Student: The target is a putative MarR family transcriptional regulator from Methanocella.

Target sequence: MAKFILVMVFLIEQRWSYYIGKDLEEDGITTKQWLMALVIANGFKHAPSIQEVADAMSTTHQNVKQIASGMERQGLMRLERDEKNKRIIRLRVTEHCFRLFKSREEGDVRAVLSMFENISDDELRALFNVIAKMEHRADELYEGAKAMRKAKEC

Starting minibinder: GIKLTEEEIEKLYKAYKEAIEKSKTDKYYGRLNKNMIRFFLYGFNQNHYLKDDVTFEEFKEFLQKYSSGWQKLLLRLI

Here is the predicted structure of the unmutated complex.
């Protein structure tokens, strides 16, 4: 059963990503840009550093900088050097980014509701709780794998 | 836009305060629930945050100022 659930999670992610990506293209943004804006807007109290976002998204500093730079060229992100440590670049979504996401909000809510069509509210609450436990365990496994790789590189 | 009744705002407030309390005793599980509730309360707005010790009146004013279409979806989950 567990292997079957794992395969299904990967397939659902791919299919949802395709669906979301097609809708986002109409506004000139990619799914990765959309995800990054969501992580920055909701995952941090203060403007995060590139490395903090990379850690949160399980990706590299270079990849975050590349996506963020693309967003900056579109007026969606501001890359600013930290006042205390000029080596650190901080990421801020712009007012334009906020307005774009607010303009999409109703459609995005409808899209999410359609993804869970025929799932009862009780089932959705149970799913949320299970997914939270899975995400926690996945984070532990990811951090452990990262630590082992870093140890081998030393 | 999105209009919430006082009863709906009370439900959201209760859920928020419960997530804050749970985050004190279950670091990971409570943290995830708190972050998810904040997403539904704020939407895509990194320049604003809702304090852990917010009063009901402050909470109500915050939601009236920074309303989000995601709030109705959260009400279905709580």
């Amino acid at each position: 059963m567990a292997k079957f659930i794992l395969v299904m999670v990967f397939l659902i992610e791919q299919r949802w990503s395709y669906y979301i990506g097609k809708d986002l293209e109409e506004d000139g943004i990619t799914t990765k840009q959309w995800l990054m804006a969501l992580v920055i807007a909701n995952g941090f109290k203060h403007a995060p550093s590139i490395q903090e976002v990379a850690d949160a998204m399980s990706t590299t500093h270079q990849n975050v900088k590349q996506i963020a730079s693309g967003m900056e060229r579109q007026g969606l992100m501001r890359l600013e050097r930290d006042e205390k440590n000029k080596r650190i670049i901080r990421l801020r979504v712009t007012e334009h980014c906020f307005r774009l996401f607010k303009s999409r909000e109703e459609g995005d809510v409808r899209a999410v509701l359609s993804m869970f069509e025929n799932i009862s509210d009780d089932e959705l609450r149970a799913l949320f709780n299970v997914i939270a436990k899975m995400e926690h365990r996945a984070d532990e496994l990811y951090e452990g794998a990262k630590a082992m790789r870093k140890a081998k590189e030393c | 836009g999105i209009k919430l009744t006082e009863e709906e705002i009370e439900k959201l407030y209760k859920a928020y305060k419960e997530a804050i309390e749970k985050s004190k005793t279950d670091k990971y599980y409570g943290r995830l629930n708190k972050n998810m509730i904040r997403f539904f309360l704020y939407g895509f707005n990194q320049n604003h945050y809702l304090k852990d010790d917010v009063t009901f009146e402050e909470f109500k004013e915050f939601l009236q100022k920074y309303s989000s279409g995601w709030q109705k979806l959260l009400l279905r989950l709580i």

Tutor: All structures and outcomes here are computed predictions rather than measurements, and real binding may differ.

Student: For the first step, would the L32M, W70F, R76Y variant be a stronger or a weaker candidate for binding?

Tutor: Far weaker, by prediction, so the starting design remains the incumbent. Originally, binder Trp70 lies against target Glu105, Asp108, Val109 and Val112, Arg76 forms a salt bridge with target Asp121, and Leu32 meets target Ala132. The variant cannot be placed reliably. A smaller ring and a lost charge could both matter.

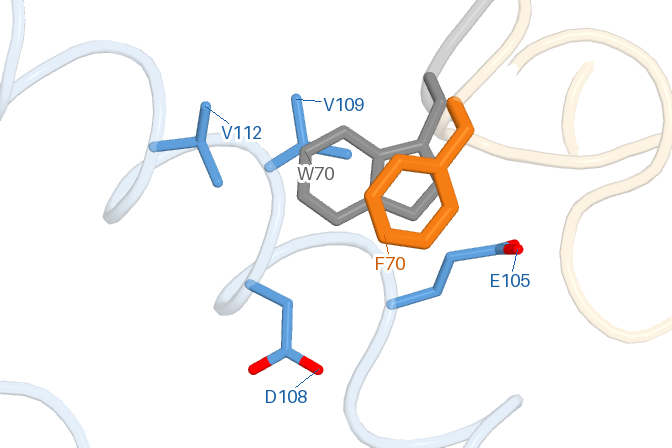
W70F beside target Glu105, Asp108, Val109 and Val112, with the old side chain gray, the new one orange and target residues blue. Only one of the repeated predictions is pictured each time, with dashes for its possible hydrogen bonds; the text counts only contacts that most of the models share.

Student: In which direction do G43H, Q46G and L77Y push binding?

Tutor: Upward in the predictions, and all three are carried forward. Binder His43 only grazes target Leu38 and Asn42, Gly46 loosens the contact with target Ala41, and Tyr77 rests on target Leu124 as leucine did. The binder also shifts, bringing its Tyr29 and Leu32 onto target Phe128. That repositioning may matter more than any new side chain.

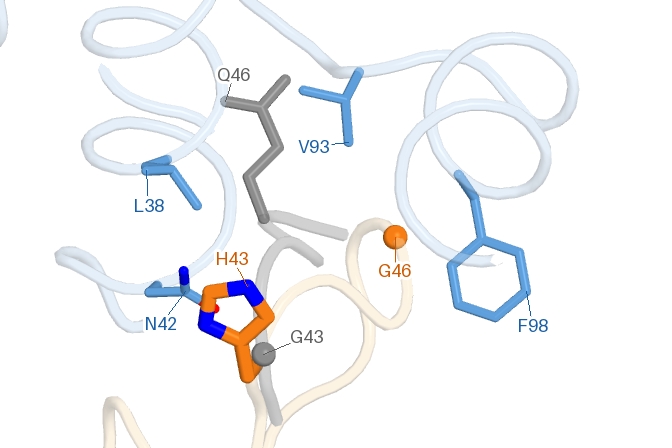
Q46G and G43H, with the old binder laid onto the new pose, near target Leu38, Asn42, Val93 and Phe98.

Student: What do R38I, F44Y and L50I do to binding?

Tutor: They weaken predicted binding greatly. The binder's loop residue Phe44 nestles among target Ala37, Leu38, Ala41, Cys97, Phe98 and Phe101, whereas tyrosine here leans on target Lys102. Ile38 only brushes target Asn42, position 50 has no lasting contact, and binder Tyr29 leaves target Phe128 and Asn129. Lost hydrophobic packing is a plausible cause, but no single substitution can be blamed.

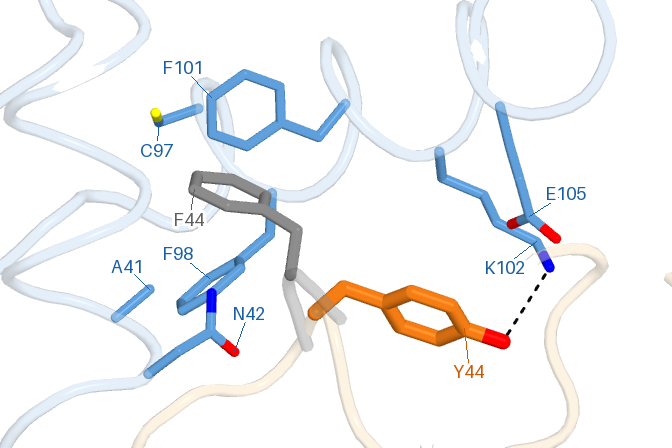
F44Y among target Ala41, Phe98, Phe101 and Lys102.

Student: Do L32G, N33F and F44L hurt binding?

Tutor: Yes, they are expected to hurt it badly. Binder Leu32 covered target Phe128, Ile131 and Ala132, and glycine has no side chain to do that. Leu44 keeps only target Phe98 and Phe101. The new Phe33 does reach target Phe128, but apparently cannot make up for thinner coverage of both patches.

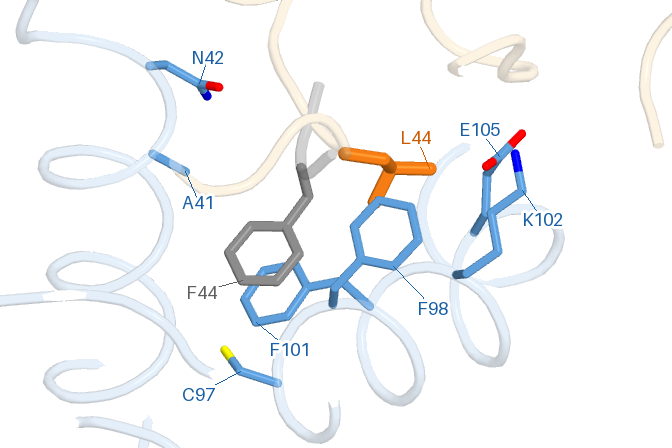
F44L near target Ala41, Cys97, Phe98 and Phe101.

Student: Would F44I, Y49L and S68G make a stronger or a weaker candidate?

Tutor: Weaker, the predictions suggest. Binder Ile44 stays in the hydrophobic patch but loses target Leu38, Cys97 and the backbone hydrogen bond to target Asn42. Leu49 touches target Phe44 and Lys45, while position 68 remains marginal. A branched side chain may fill the space at 44 less well than a ring.

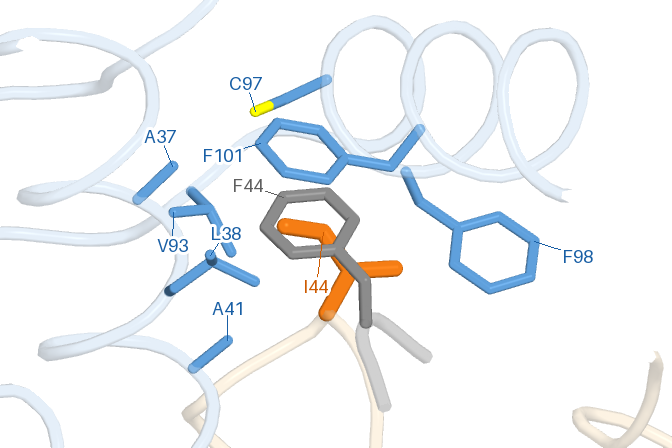
F44I among target Ala37, Leu38, Ala41, Phe98 and Phe101.

Student: Which way do K27P, N35K and F44Y push binding?

Tutor: Upward, as modelled, giving a new incumbent. Binder Tyr44 now lies against target Phe98, Phe101 and Lys102, hydrogen bonding to the backbone of the latter two. Pro27 and Lys35 come lightly into reach of target His136 and Glu135, respectively. F44Y also appeared in the third step, so its fit seems to depend on the accompanying substitutions.

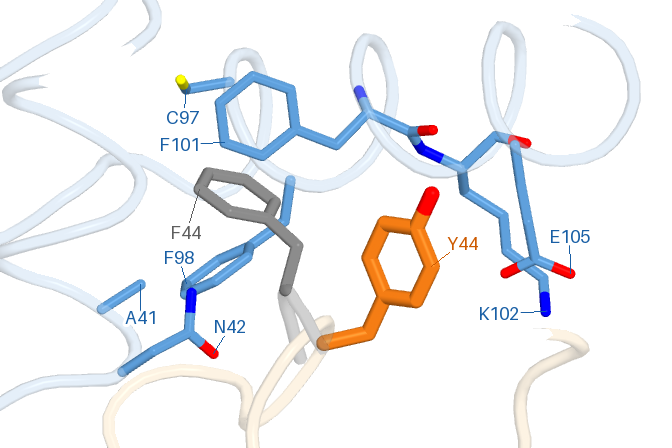
F44Y beside target Asn42, Phe98, Phe101 and Lys102.

Student: What do L32I and Y49R do?

Tutor: They sharply weaken computed binding. Binder Ile32 keeps target Ala132 but loses Phe128 and Ile131, perhaps because it branches closer to the backbone. Arg49 replaces tyrosine's packing along target Phe44, Lys45 and His46 with hydrogen bonds to the backbone of target Ala41 and Phe44. Those bonds apparently do not repay the lost packing.

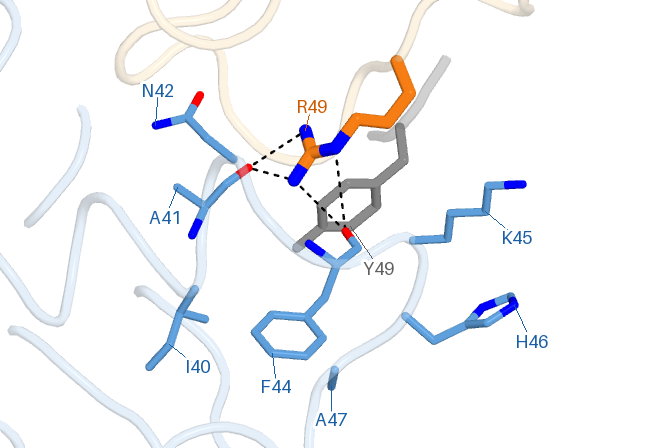
Y49R near target Ala41, Phe44, Lys45 and His46.

Student: Do F39W and W70R hurt binding?

Tutor: Yes, severely in the predictions, with no dependable bound arrangement. Binder Phe39 sat against target Leu38 and Asn42, where tryptophan may be too bulky. Arginine at 70 might seem suited to target Glu105 and Asp108, but it removes the broad ring covering target Val109 and Val112. Either change could be responsible.

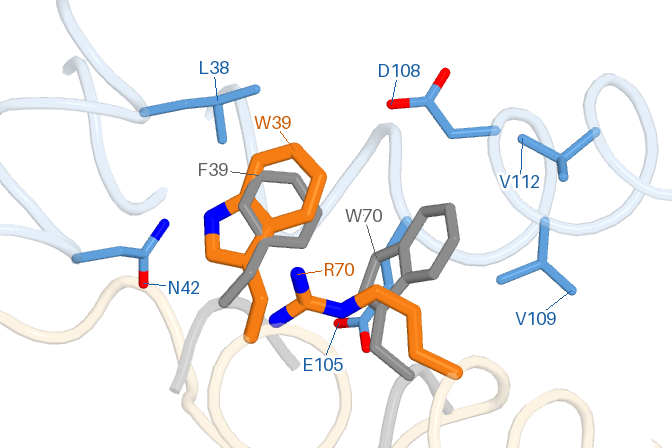
W70R and F39W with target Leu38, Asn42, Glu105, Asp108, Val109 and Val112.

Student: Would the H43Q, Y44F variant be stronger or weaker?

Tutor: Neither; predicted binding is about equal, and the incumbent stays. Binder position 43 bonds to target Asn42 through its backbone, which either residue can do. Phe44 gives up tyrosine's hydrogen bonds but regains target Ala37, Leu38 and Ala41, plus a backbone bond to Asn42. Both rings seem acceptable here.

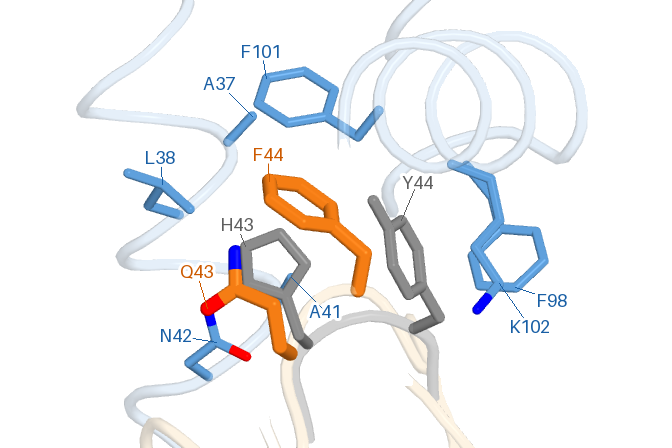
Y44F and H43Q among target Leu38, Ala41, Asn42, Phe98 and Phe101.

Student: In which direction do F39V and N47Q push binding?

Tutor: Steeply downward, by prediction. Binder Val39 loses target Leu38 and hardly reaches Asn42. Gln47, longer than asparagine, loses the hydrogen bond to the backbone of target Val93 and merely skims Arg92. Each substitution preserves the general chemistry, so side-chain length may be the issue.

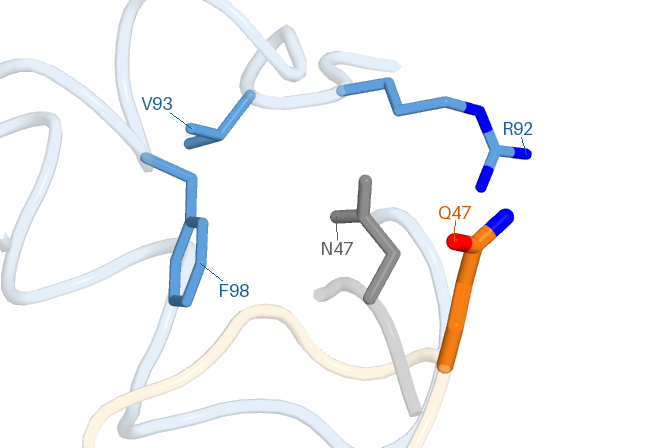
N47Q near target Arg92, Val93 and Phe98.

Student: What do F59L and G69L do to binding?

Tutor: They strengthen modelled binding, and both join the incumbent. Binder Leu69 retains glycine's backbone hydrogen bond to target Glu105 and adds packing against Glu105, Glu106 and Val109. Even glutamates offer nonpolar carbons for a leucine to lean on. Position 59 stays off the interface, making Leu69 the likelier contributor, though it is not tested alone.

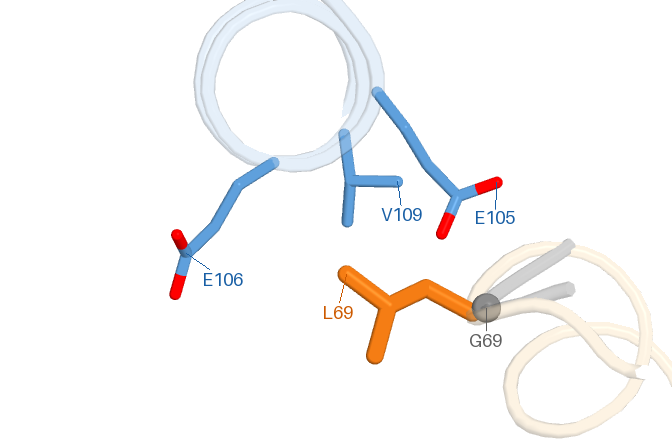
G69L beside target Glu105, Glu106 and Val109.

Student: Do R31H, N47Q and W70R hurt binding?

Tutor: Yes, the predicted loss is large, and the binder's placement becomes uncertain. This step disturbs binder Arg31's salt bridge with target Glu135, Asn47's bond to target Val93, and Trp70's broad contact. N47Q and W70R each appeared in an earlier setback, which raises suspicion without separating their effects.

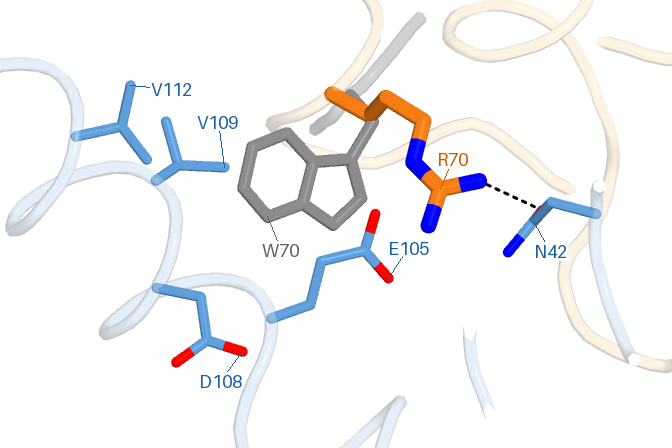
W70R near target Glu105, Asp108, Val109 and Val112.

Student: Would G46W, Y49L and W70P give a stronger or a weaker candidate?

Tutor: Much weaker, as computed, with no trustworthy complex to inspect. Proline removes binder Trp70's ring and may distort its helix. Tryptophan could crowd the loop where Gly46 just reached target Phe98, and Leu49 replaces a ring lying along target Lys45, His46 and Ala47.

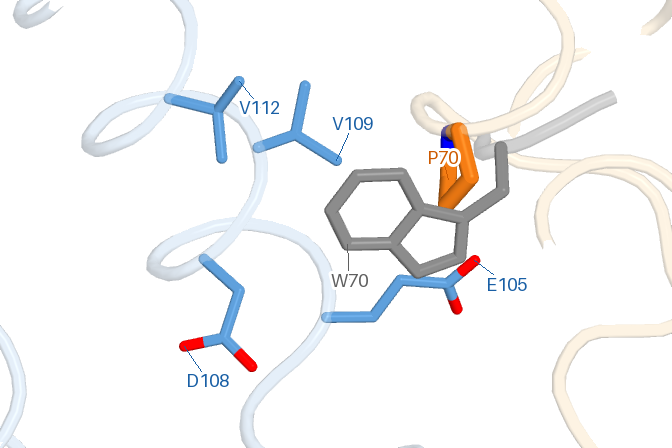
W70P beside target Glu105, Asp108, Val109 and Val112.

Student: Where do Y42Q and K51E push binding?

Tutor: Nowhere; predicted binding stays about level, so the incumbent stands. Binder Gln42 gains a hydrogen bond to the backbone of target Asn42, and Glu51 gains a salt bridge with target Lys45. Such polar contacts compete with water, which may explain the lack of benefit.

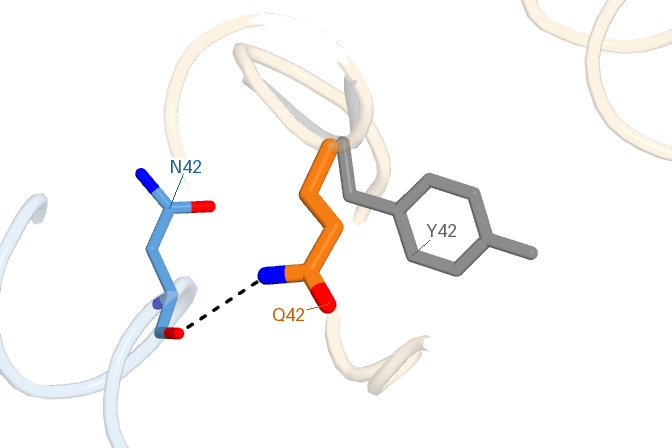
Y42Q beside target Asn42.

Student: What do E18R and N33L do to binding?

Tutor: They are predicted to weaken it. Binder position 18 has no persistent target contact either way, and Leu33 only grazes target Phe128, as asparagine did. The contacts do not explain this decline.

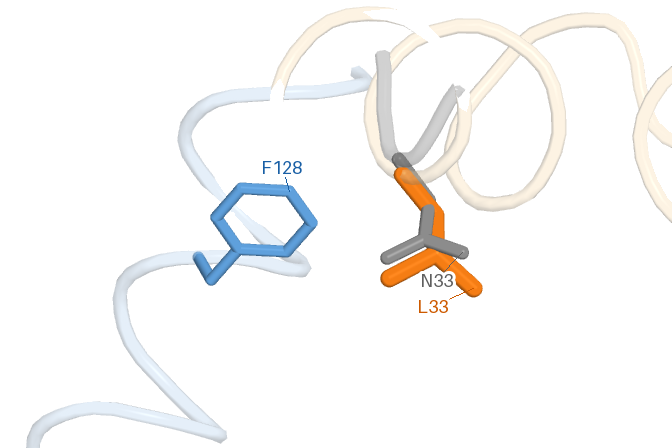
N33L near target Phe128.

Student: Do K51E and Q71I hurt binding?

Tutor: No, expected binding is essentially unchanged, and neither is kept. Binder Glu51 again pairs with target Lys45, position 71 stays clear of the target, and Tyr77 picks up a hydrogen bond to target Asp121. Once more, the added salt bridge comes with no evident gain.

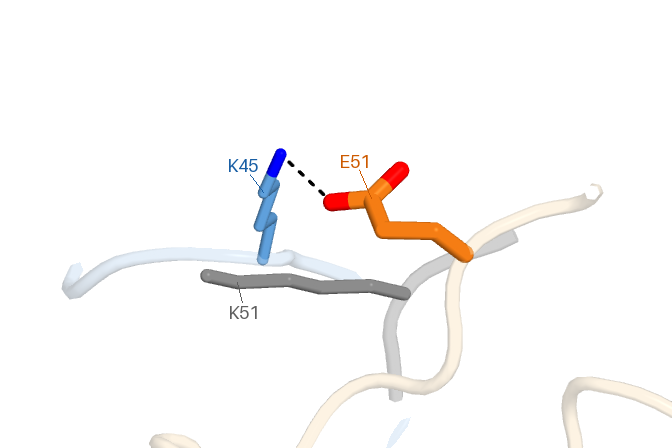
K51E beside target Lys45.

Student: Would the K34Y, Y42Q variant be stronger or weaker?

Tutor: Stronger, by prediction, and it becomes the incumbent. Binder Lys34 held a positive charge near target Lys45, and tyrosine replaces that likely repulsion with a hydrogen bond. Gln42 settles against target Asn42 and bonds to the backbone of target Ala41 and Phe44, while binder His43 and Asn45 gain contact with target Phe98. Y42Q brought no gain alongside K51E, which points to K34Y or to the combination.

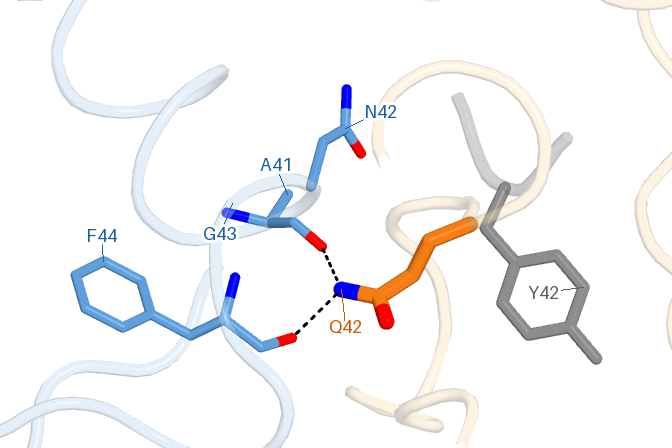
Y42Q among target Ala41, Asn42, Gly43 and Phe44.

Student: In which direction do L32M and R38I push binding?

Tutor: Downward in the predictions. Binder Met32 keeps target Phe128 and Ala132 but trades Ile131 for Glu135. Ile38 still touches target Lys45, yet its side chain cannot make arginine's hydrogen bond to the backbone of target Phe44. The salt bridge between binder Arg31 and target Glu135 also disappears.

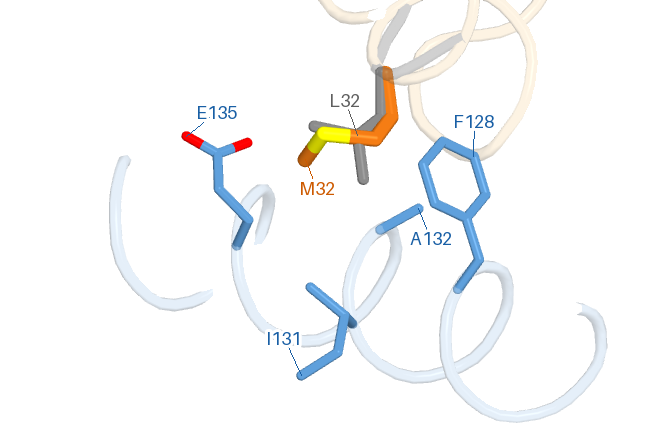
L32M near target Phe128, Ile131, Ala132 and Glu135.

Student: What do L32M and L50I do to binding?

Tutor: Nothing notable; modelled binding holds steady and the incumbent stays. Binder Met32 makes the same contacts as in the previous step, and position 50 still only brushes target Lys45. Methionine therefore seems tolerable, making R38I the likelier cause of that step's decline.

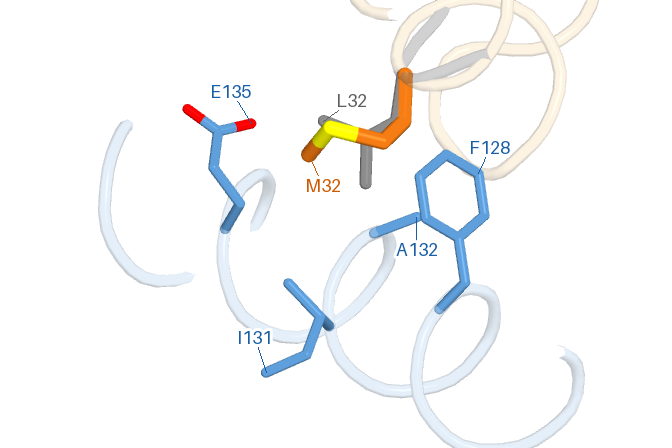
L32M beside target Phe128, Ile131, Ala132 and Glu135.

Student: Which design is best overall?

Tutor: The incumbent carrying K27P, K34Y, N35K, Y42Q, G43H, F44Y, Q46G, F59L, G69L and L77Y. It is predicted to bind far better than the start, with a confidently modelled interface.

Final sequence: GIKLTEEEIEKLYKAYKEAIEKSKTDPYYGRLNYKMIRFFLQHYNGNHYLKDDVTFEELKEFLQKYSSLWQKLLLRYI

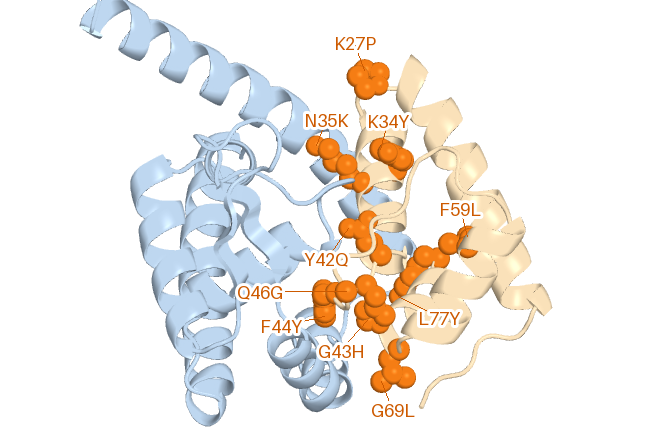
The final complex, with the target pale blue, the binder pale orange and side chains that differ from the start as orange spheres.

Student: What does this target want from a binder?

Tutor: The predictions favor well-covered hydrophobic patches, though grouped substitutions leave individual preferences as inferences. At binder position 44, they favor tyrosine or phenylalanine against target Phe98 and Phe101, with binder Phe39 over target Leu38 and Asn42. At 32, leucine or methionine suits target Phe128 and Ala132, supported by binder Tyr28, Tyr29 and Met36. Binder Trp70, with Leu69 beside it, covers the target helix from Glu105 to Val112.

Around these, they favor polar partners that fit: binder Tyr34, Arg38 and Gln42 hydrogen bonding to the target stretch from Ala41 to Lys45, and binder Arg31 and Arg76 facing target Glu135 and Asp121. They disfavor designs that replace binder Trp70, resize Phe39, lengthen Asn47, or put glycine or isoleucine at 32, isoleucine at 38, or an aliphatic residue at 44. An extra salt bridge to target Lys45 appears to offer little.